Recognition of a bacterial YchJ-like protein by a minibinder

The target was a bacterial YchJ-like middle NTF2-like domain-containing protein, and the sequence used may represent only one of its domains.

Target sequence: MPSPPRDCPCGSGLRYRACCGRLHEGALAETPEALMRSRWSAFAVGLGDYLFDTLASSHPDRAAPRDAAVRELSRAREKQRFMRLSVLHASASGDEGEVLFVARIFEKGADRSFAELSRFTREDGAWRYESGVLVPGDRLPDDPSTMTREDFLALASEA

Starting binder, 89 residues: MKVFFVEIEASKEEVKKFLERLGGIEFEEEEGIPRVRVVKKVSSNLSKTFLELAKEGKIKKLSESPNGLQSVEVLKEDTIRVRFMAVEE

Co-folded model of the target and the binder:
């Protein structure tokens, strides 16, 4: 079994065990942002069970048999390098929430970076990832770190 | 049982028609922002319908790609790319 990373892959600046590692061991995410960061870290570490279990009941990947989906989710790190996560906006109201982030990812040397506005729902007291809409990196401004929610929506609605 | 990814890159209208033919997955828009969600258990016959659509040149079957959760991507010029896991029996 590979050793856990020392620093949290989500880029919080905290040690993994004090950050996303707590959620991977059973603590519930307190916010959609905490969940999103924990899912990013789970992809980087290969925690397919965690990734599957944090999907909302309405998520398309729930349609696949669990064992098969977990295997594919665990293997993402074999083909993708999860370089950097930048959270630009996060909010929650009641049992619904959203996070806007930019992901820097490489796959076989190709830049597969994107921005995503992710939607989250709380089901049975736990935040779950429901859906997301992505805009590929080549459609983003040169410095996406200043992009607002409204800027993103304008890009996502142009299609 | 074999898992694969279905990828369709087409206009919003074409994607909506594709998902209606598959059943169990709905295409929605909220202020022009596309969203895809599962509303019923998707049938094991999904692979047959997918193959019929692939022969028509509208979708691409990707071998066991571990690209993680990418459901809806908005490309340029009225084009979106939708990806989801499917099972081939």
């Amino acid at each position: 079994m590979p050793s856990p990373p020392r620093d949290c892959p989500c880029g919080s600046g905290l040690r993994y065990r004090a950050c996303c590692g707590r959620l991977h061991e059973g603590a519930l995410a307190e916010t959609p942002e905490a969940l999103m960061r924990s899912r990013w870290s789970a992809f980087a570490v290969g925690l397919g069970d965690y990734l599957f279990d944090t999907l909302a009941s309405s998520h398309p990947d729930r349609a696949a048999p669990r064992d098969a989906a977990v295997r594919e989710l665990s293997r993402a790190r074999e083909k993708q390098r999860f370089m950097r996560l930048s959270v630009l906006h996060a909010s929650a109201s009641g049992d619904e929430g959203e996070v806007l982030f930019v992901a820097r990812i490489f796959e076989k040397g190709a830049d597969r970076s994107f921005a995503e506005l992710s939607r989250f729902t709380r089901e049975d007291g736990a935040w779950r990832y429901e859906s997301g809409v992505l805009v590929p990196g080549d459609r983003l401004p040169d410095d996406p770190s200043t992009m607002t929610r409204e800027d993103f929506l304008a890009l996502a609605s142009e299609a | 049982m074999k898992v694969f990814f279905v990828e369709i890159e087409a206009s919003k209208e074409e994607v909506k028609k594709f998902l209606e033919r598959l059943g169990g997955i709905e295409f929605e828009e909220e202020e022009g922002i596309p969203r895809v969600r599962v509303v019923k258990k998707v049938s094991s016959n999904l692979s047959k319908t997918f193959l019929e659509l692939a022969k028509e040149g509208k979708i691409k079957k990707l071998s066991e790609s571990p690209n993680g959760l990418q459901s809806v991507e908005v490309l340029k010029e009225d084009t979106i790319r939708v990806r989801f896991m499917a099972v081939e029996e």

The site on the target included a loop around S58 and the helical stretches that follow it, a strand surface containing R119 and E130 to P136, and the final helix and tail, ending at A159. In the starting model, binder V72 and V74 paired their backbones with target L134, binder I33 lay between target V133 and the final helix, and binder M85 rested on the helix bearing target E72. These structures, and every statement about binding drawn from them, were computed rather than measured. Each step made one or more replacements in the best design so far, the running best, and was judged against it.

Step 1. With V74S, the binder was predicted to bind the target less well. The valine, on the binder's fifth strand, had made backbone hydrogen bonds to target L134 and R139 while its side chain lay against A156 and A159. Serine kept those bonds and added others to target R139 and the backbone of A156, but lost A159. New polar contacts also appeared at binder E64 and Q70. Nonpolar cover for the target's alanines was probably worth more than hydrogen bonds that water could supply as well. The starting design remained the running best.

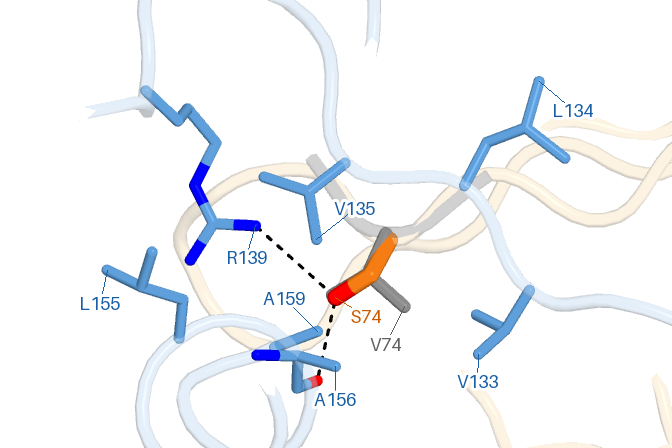
V74S, with the old side chain in gray, the new one in orange, and target residues including L134, R139, A156 and A159 in blue. Dashes in these pictures mark polar contacts in a single prediction; a bond that most other predictions lack is treated as absent in the text.

Step 2. The computed result for Q70S was tighter binding. The glutamine, in a binder loop, had no lasting partner on the target. Serine settled against target P60 and hydrogen-bonded to D61 through both backbone and side chain. A short hydroxyl side chain can share a carboxylate with the neighbouring backbone at little cost in flexibility, which may explain the gain. Q70S was carried forward.

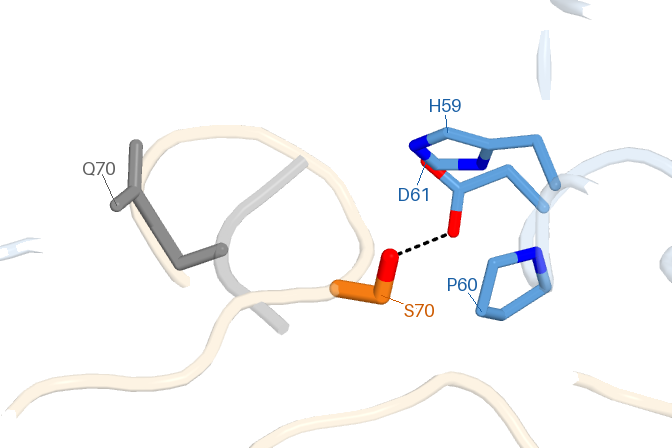
Q70S beside target H59, P60 and D61, with the old binder superimposed on the new pose.

Step 3. The variant carrying E31Q and V38S was predicted to be a far weaker binder than the running best. Binder E31, in a loop, had formed a salt bridge with target R149, which glutamine did not replace. Binder V38, on the third strand, had rested on target P60 and A63, whereas serine only grazed P60. Binder I33, P34 and S70 also lost some packing. A charge pair and a nonpolar contact had gone together, so this step alone could not apportion the loss. Neither replacement was kept.

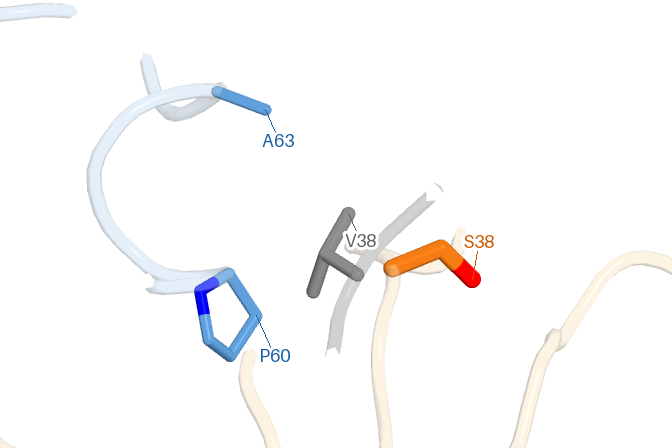
V38S with target P60 and A63.

Step 4. E31Q alone left predicted binding about unchanged. The salt bridge to target R149 disappeared again, and the glutamine merely brushed target S157. That bridge therefore seemed dispensable, as exposed charge pairs often are. By inference, the large loss in step 3 came from V38S, either by itself or in combination with E31Q. The running best kept E31.

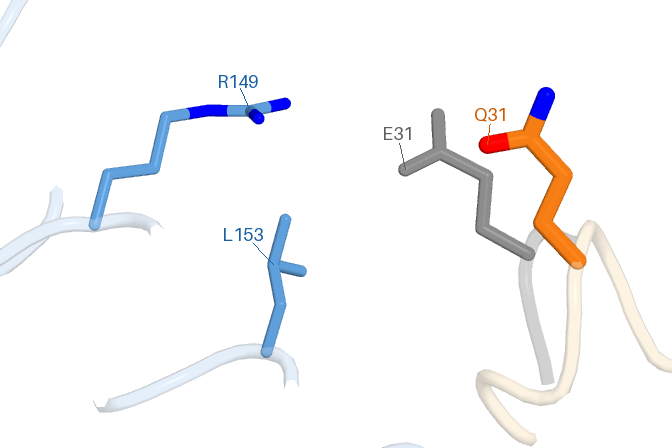
E31Q with target R149 and L153.

Step 5. With F5Y, the binder was expected to bind about equally well. The phenylalanine, on the first strand, had made no persistent contact in this model. Tyrosine lay against target E72 and hydrogen-bonded to it, while elsewhere binder K12 lost its hold on target A159. The added bond brought no evident net benefit, and the replacement was not kept.

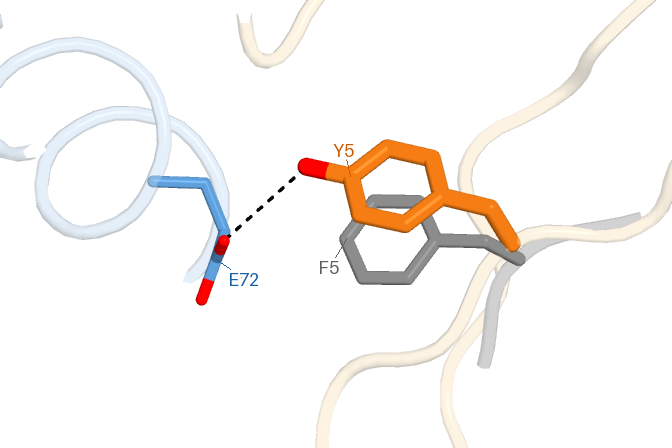
F5Y with target E72.

Step 6. Weaker binding was computed for S65A together with L69P. Both lay in the binder loop leading to S70. Alanine lost the backbone hydrogen bond that S65 had made to target K79, and proline touched target F43 in place of the leucine's partners D61, E72 and L73. Proline restricts the backbone and may have held the loop in a less suitable shape, although its effect was not separated from that of the alanine. The pair was discarded.

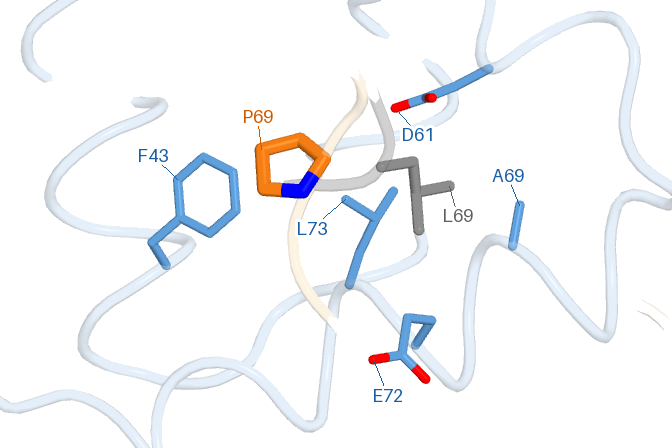
L69P with target F43, D61, E72 and L73.

Step 7. The V74K variant was a weaker binder than the running best in the prediction. Lysine preserved the backbone bonds to target L134 and R139 and the contact with A156, and it reached the backbone of target E158 with a hydrogen bond. Target A159, however, lost contact with both this position and binder K12. As with serine, a polar side chain had gained hydrogen bonding and fared worse, suggesting that this spot preferred a compact nonpolar group. Valine stayed.

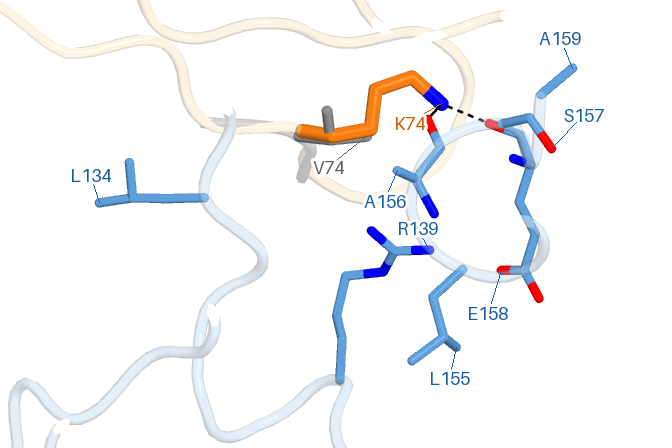
V74K with target L134, R139, A156, E158 and A159.

Step 8. L69F made little difference to modelled binding. The ring lay against target F43, giving up the leucine's contacts with target D61, E72 and L73. Proline had made the same exchange of partners, so that exchange alone was unlikely to explain step 6. The shape or smaller size of proline, or the accompanying S65A, remained possible causes. The running best retained leucine.

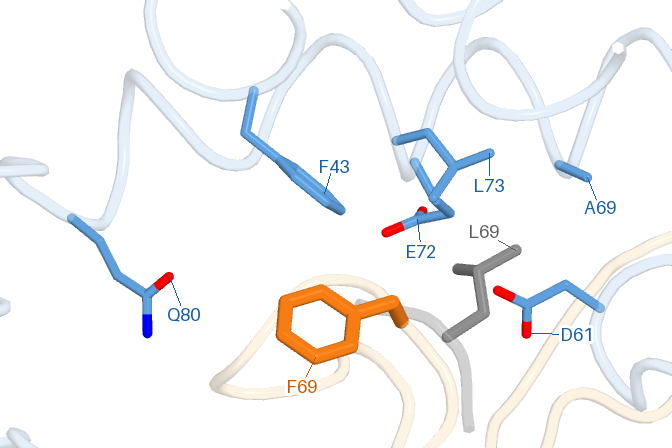
L69F with target F43, D61, E72, L73 and Q80.

Step 9. When A54V and E64S were made together, the binder was predicted to bind about as well as before. Position 54, in the binder's second helix, had no regular contact with the target as either alanine or valine. Binder position 64, in a loop, only skimmed target K79 with either side chain. The result was consistent with such marginal locations, and neither replacement was adopted.

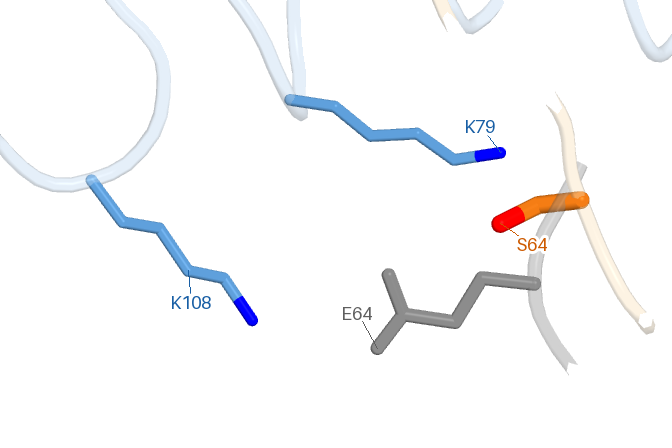
E64S with target K79 and K108.

Step 10. For N67Q, computed binding was essentially unaltered. The asparagine, in the same binder loop, had lightly touched target Q80. The longer glutamine also came within reach of target A76 and L134, but engaged none of them firmly. Extending the amide apparently offered nothing useful, and N67 stayed.

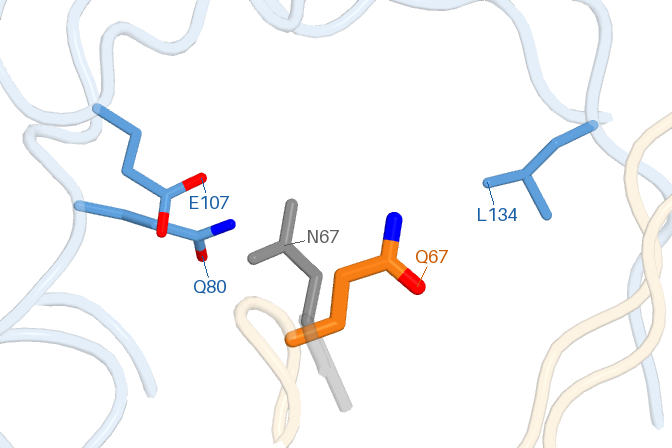
N67Q with target Q80, E107 and L134.

Step 11. The variant with R35Y and V38L was predicted to be a stronger binder than the running best. Both replacements lay on the binder's third strand. R35 had formed a salt bridge with target E130 and touched S131, but sat close to the like charge of target R119. Tyrosine instead lay against target R119, G132 and V133. At binder position 38, leucine exchanged the valine's contact with target P60 for S58 and R62, kept A63, and made a backbone hydrogen bond with S58. Nearby, binder E28 gained a salt bridge to target R119, and binder R37 met target S58. Relief of charge repulsion and fuller packing on the target loop were both plausible causes, but neither replacement was tested alone. Both were carried forward.

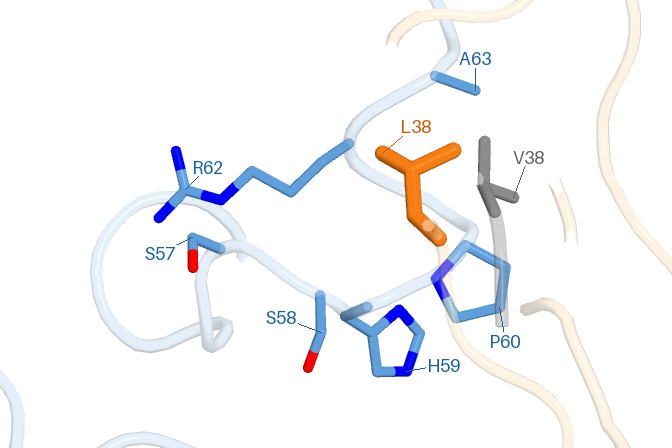
V38L with target S58, P60, R62 and A63.

Step 12. S70A combined with D78N weakened predicted binding. Alanine kept the backbone bond to target D61 and touched P60, but had no hydroxyl for the side-chain bond. In the loop after the binder's fifth strand, asparagine only grazed target A159, on which D78 had rested. The bridge from binder E28 to target R119 also went. Loss of the hydroxyl would fit the lesson of step 2, though D78N could have contributed. The running best was unchanged.

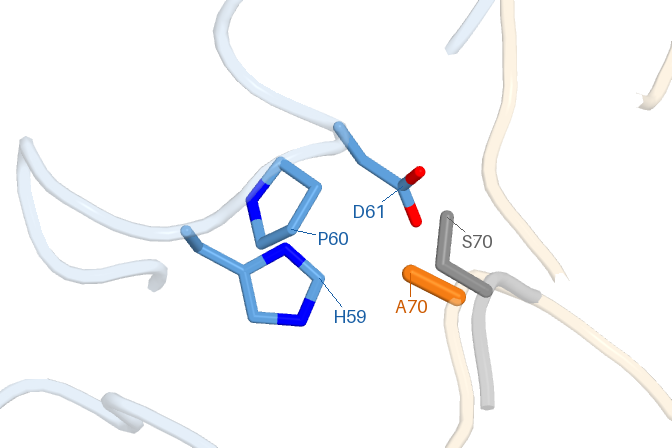
S70A with target H59, P60 and D61.

Step 13. With F5Y and L75F, the binder was expected to bind less well. Binder F5 by now lay against target E72, and tyrosine loosened that contact. Binder L75, on the fifth strand, had fitted against target P136, whereas phenylalanine made only glancing contact with P136 and R139. Since F5Y had been neutral earlier, suspicion fell on a poor fit of the rigid ring at position 75, although that earlier test had used a different background. Neither replacement was retained.

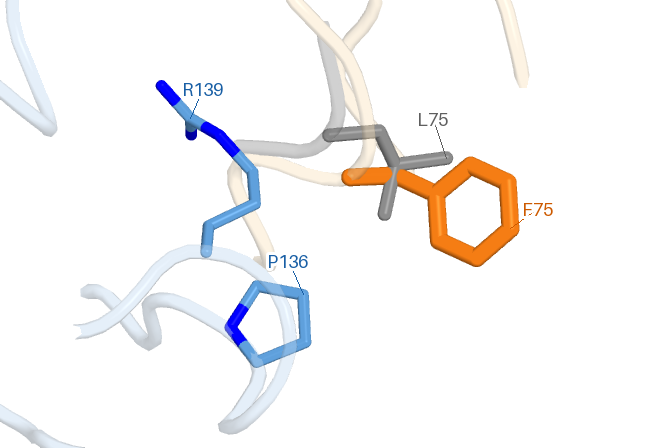
L75F with target P136 and R139.

Step 14. Far weaker binding was computed for L69E together with E73P. Binder L69 had been lying against target F43 and L73, and binder E73 against target L134. The variant could not be placed reliably on the target, so there were no new contacts to interpret. On general grounds, glutamate would bring a charge to a nonpolar patch, and proline could distort the strand between binder V72 and V74, whose backbones paired with the target. Either or both might have caused the loss, and the pair was dropped.

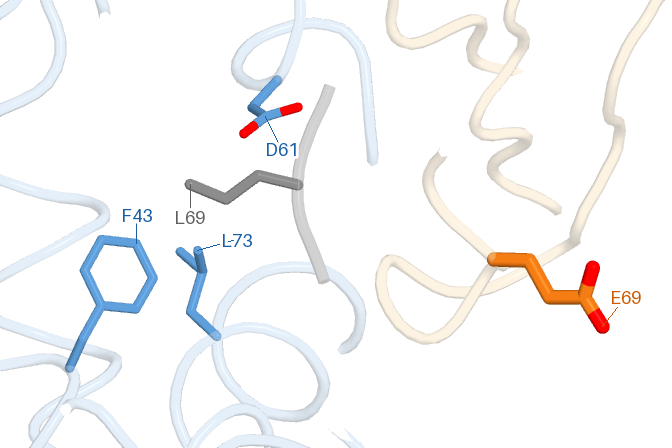
L69E with target F43, D61 and L73, the variant being superimposed on the earlier design's pose.

Step 15. The D78G variant was modelled as a stronger binder than the running best. The aspartate had rested on target A159, while glycine only brushed target E158 and A159, so the contacts did not explain the gain. Glycine may have eased a turn in the binder loop, or it may have helped to remove a negatively charged side chain from beside the target's acidic tail. D78G was carried forward.

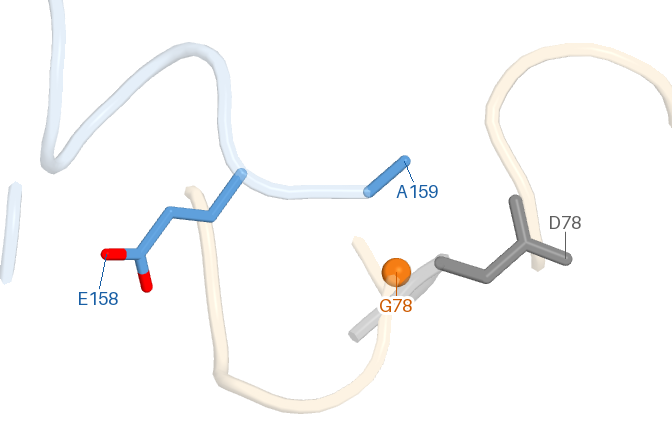
D78G with target E158 and A159.

Step 16. G78Q weakened binding in the prediction. Glutamine touched target E158 and A159 as faintly as glycine had. Elsewhere, binder K76 met target R139, while binder V3, F84 and V87 lost contact with target E72, P60 and P65, respectively. Because glutamine is also uncharged, removal of charge seemed insufficient to explain step 15, and the small size or backbone freedom of glycine became the likelier reason. Glycine stayed.

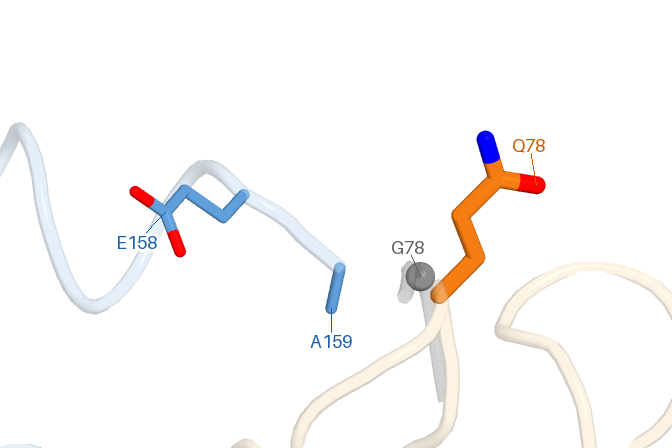
G78Q with target E158 and A159.

Step 17. With N67L, the binder was predicted to bind about equally well. The asparagine in this model lay against target F43. Leucine kept that contact and extended it to target F82 and F114, and binder K76 met target R139. A nonpolar side chain would ordinarily suit such an aromatic cluster, and the contacts did not reveal why it brought no gain. The replacement was not kept.

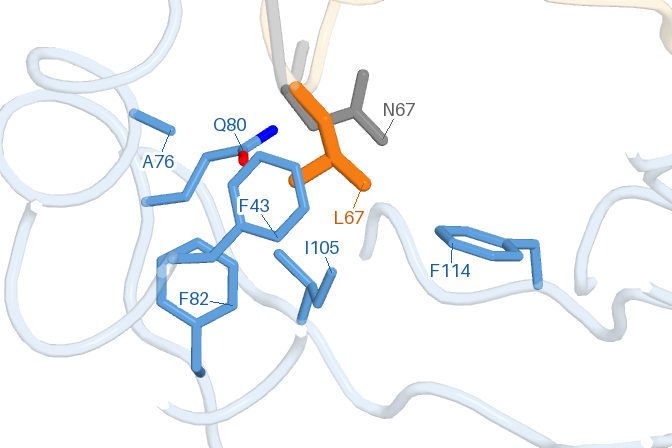
N67L with target F43, F82 and F114.

The best design overall was that of step 15, which carried R35Y, V38L, Q70S and D78G. It was predicted to bind far better than the starting design, and its interface was modelled with confidence.

Final binder: MKVFFVEIEASKEEVKKFLERLGGIEFEEEEGIPYVRLVKKVSSNLSKTFLELAKEGKIKKLSESPNGLSSVEVLKEGTIRVRFMAVEE

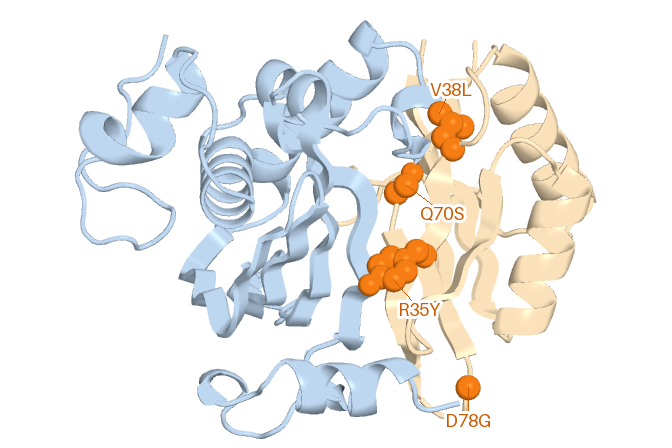
The whole final complex, with the target in pale blue, the binder in pale orange, and the side chains that differ from the start as orange spheres.

The predictions favored a binder that paired its backbone with the target and surrounded that pairing with well-fitted nonpolar groups. Binder V72 and V74 bonded to target L134, with valine preferred to serine or lysine at position 74. Binder L75 covered target P136, and binder I33, which was never varied, lay between target V133 and the final helix. Binder M85, also untested, rested near target A69 and E72. On the binder's third strand, the favored combination was an uncharged aromatic at position 35, beside target R119, and leucine at position 38, against the target's S58 loop. The binder's loops did best with serine at position 70 to engage target D61, glycine at position 78, and leucine or phenylalanine at position 69 near target F43.

The predictions argued against polar side chains at binder position 74 and, on the evidence of paired replacements, against serine at 38, alanine at 70, glutamate at 69, proline at 69 or 73, and phenylalanine at 75. The replacements tried at binder positions 31, 54, 64 and 67 appeared to matter little in themselves. An extra hydrogen bond or a wider contact was not enough on its own to improve predicted binding, which seemed to depend more on the fit of each side chain to its place.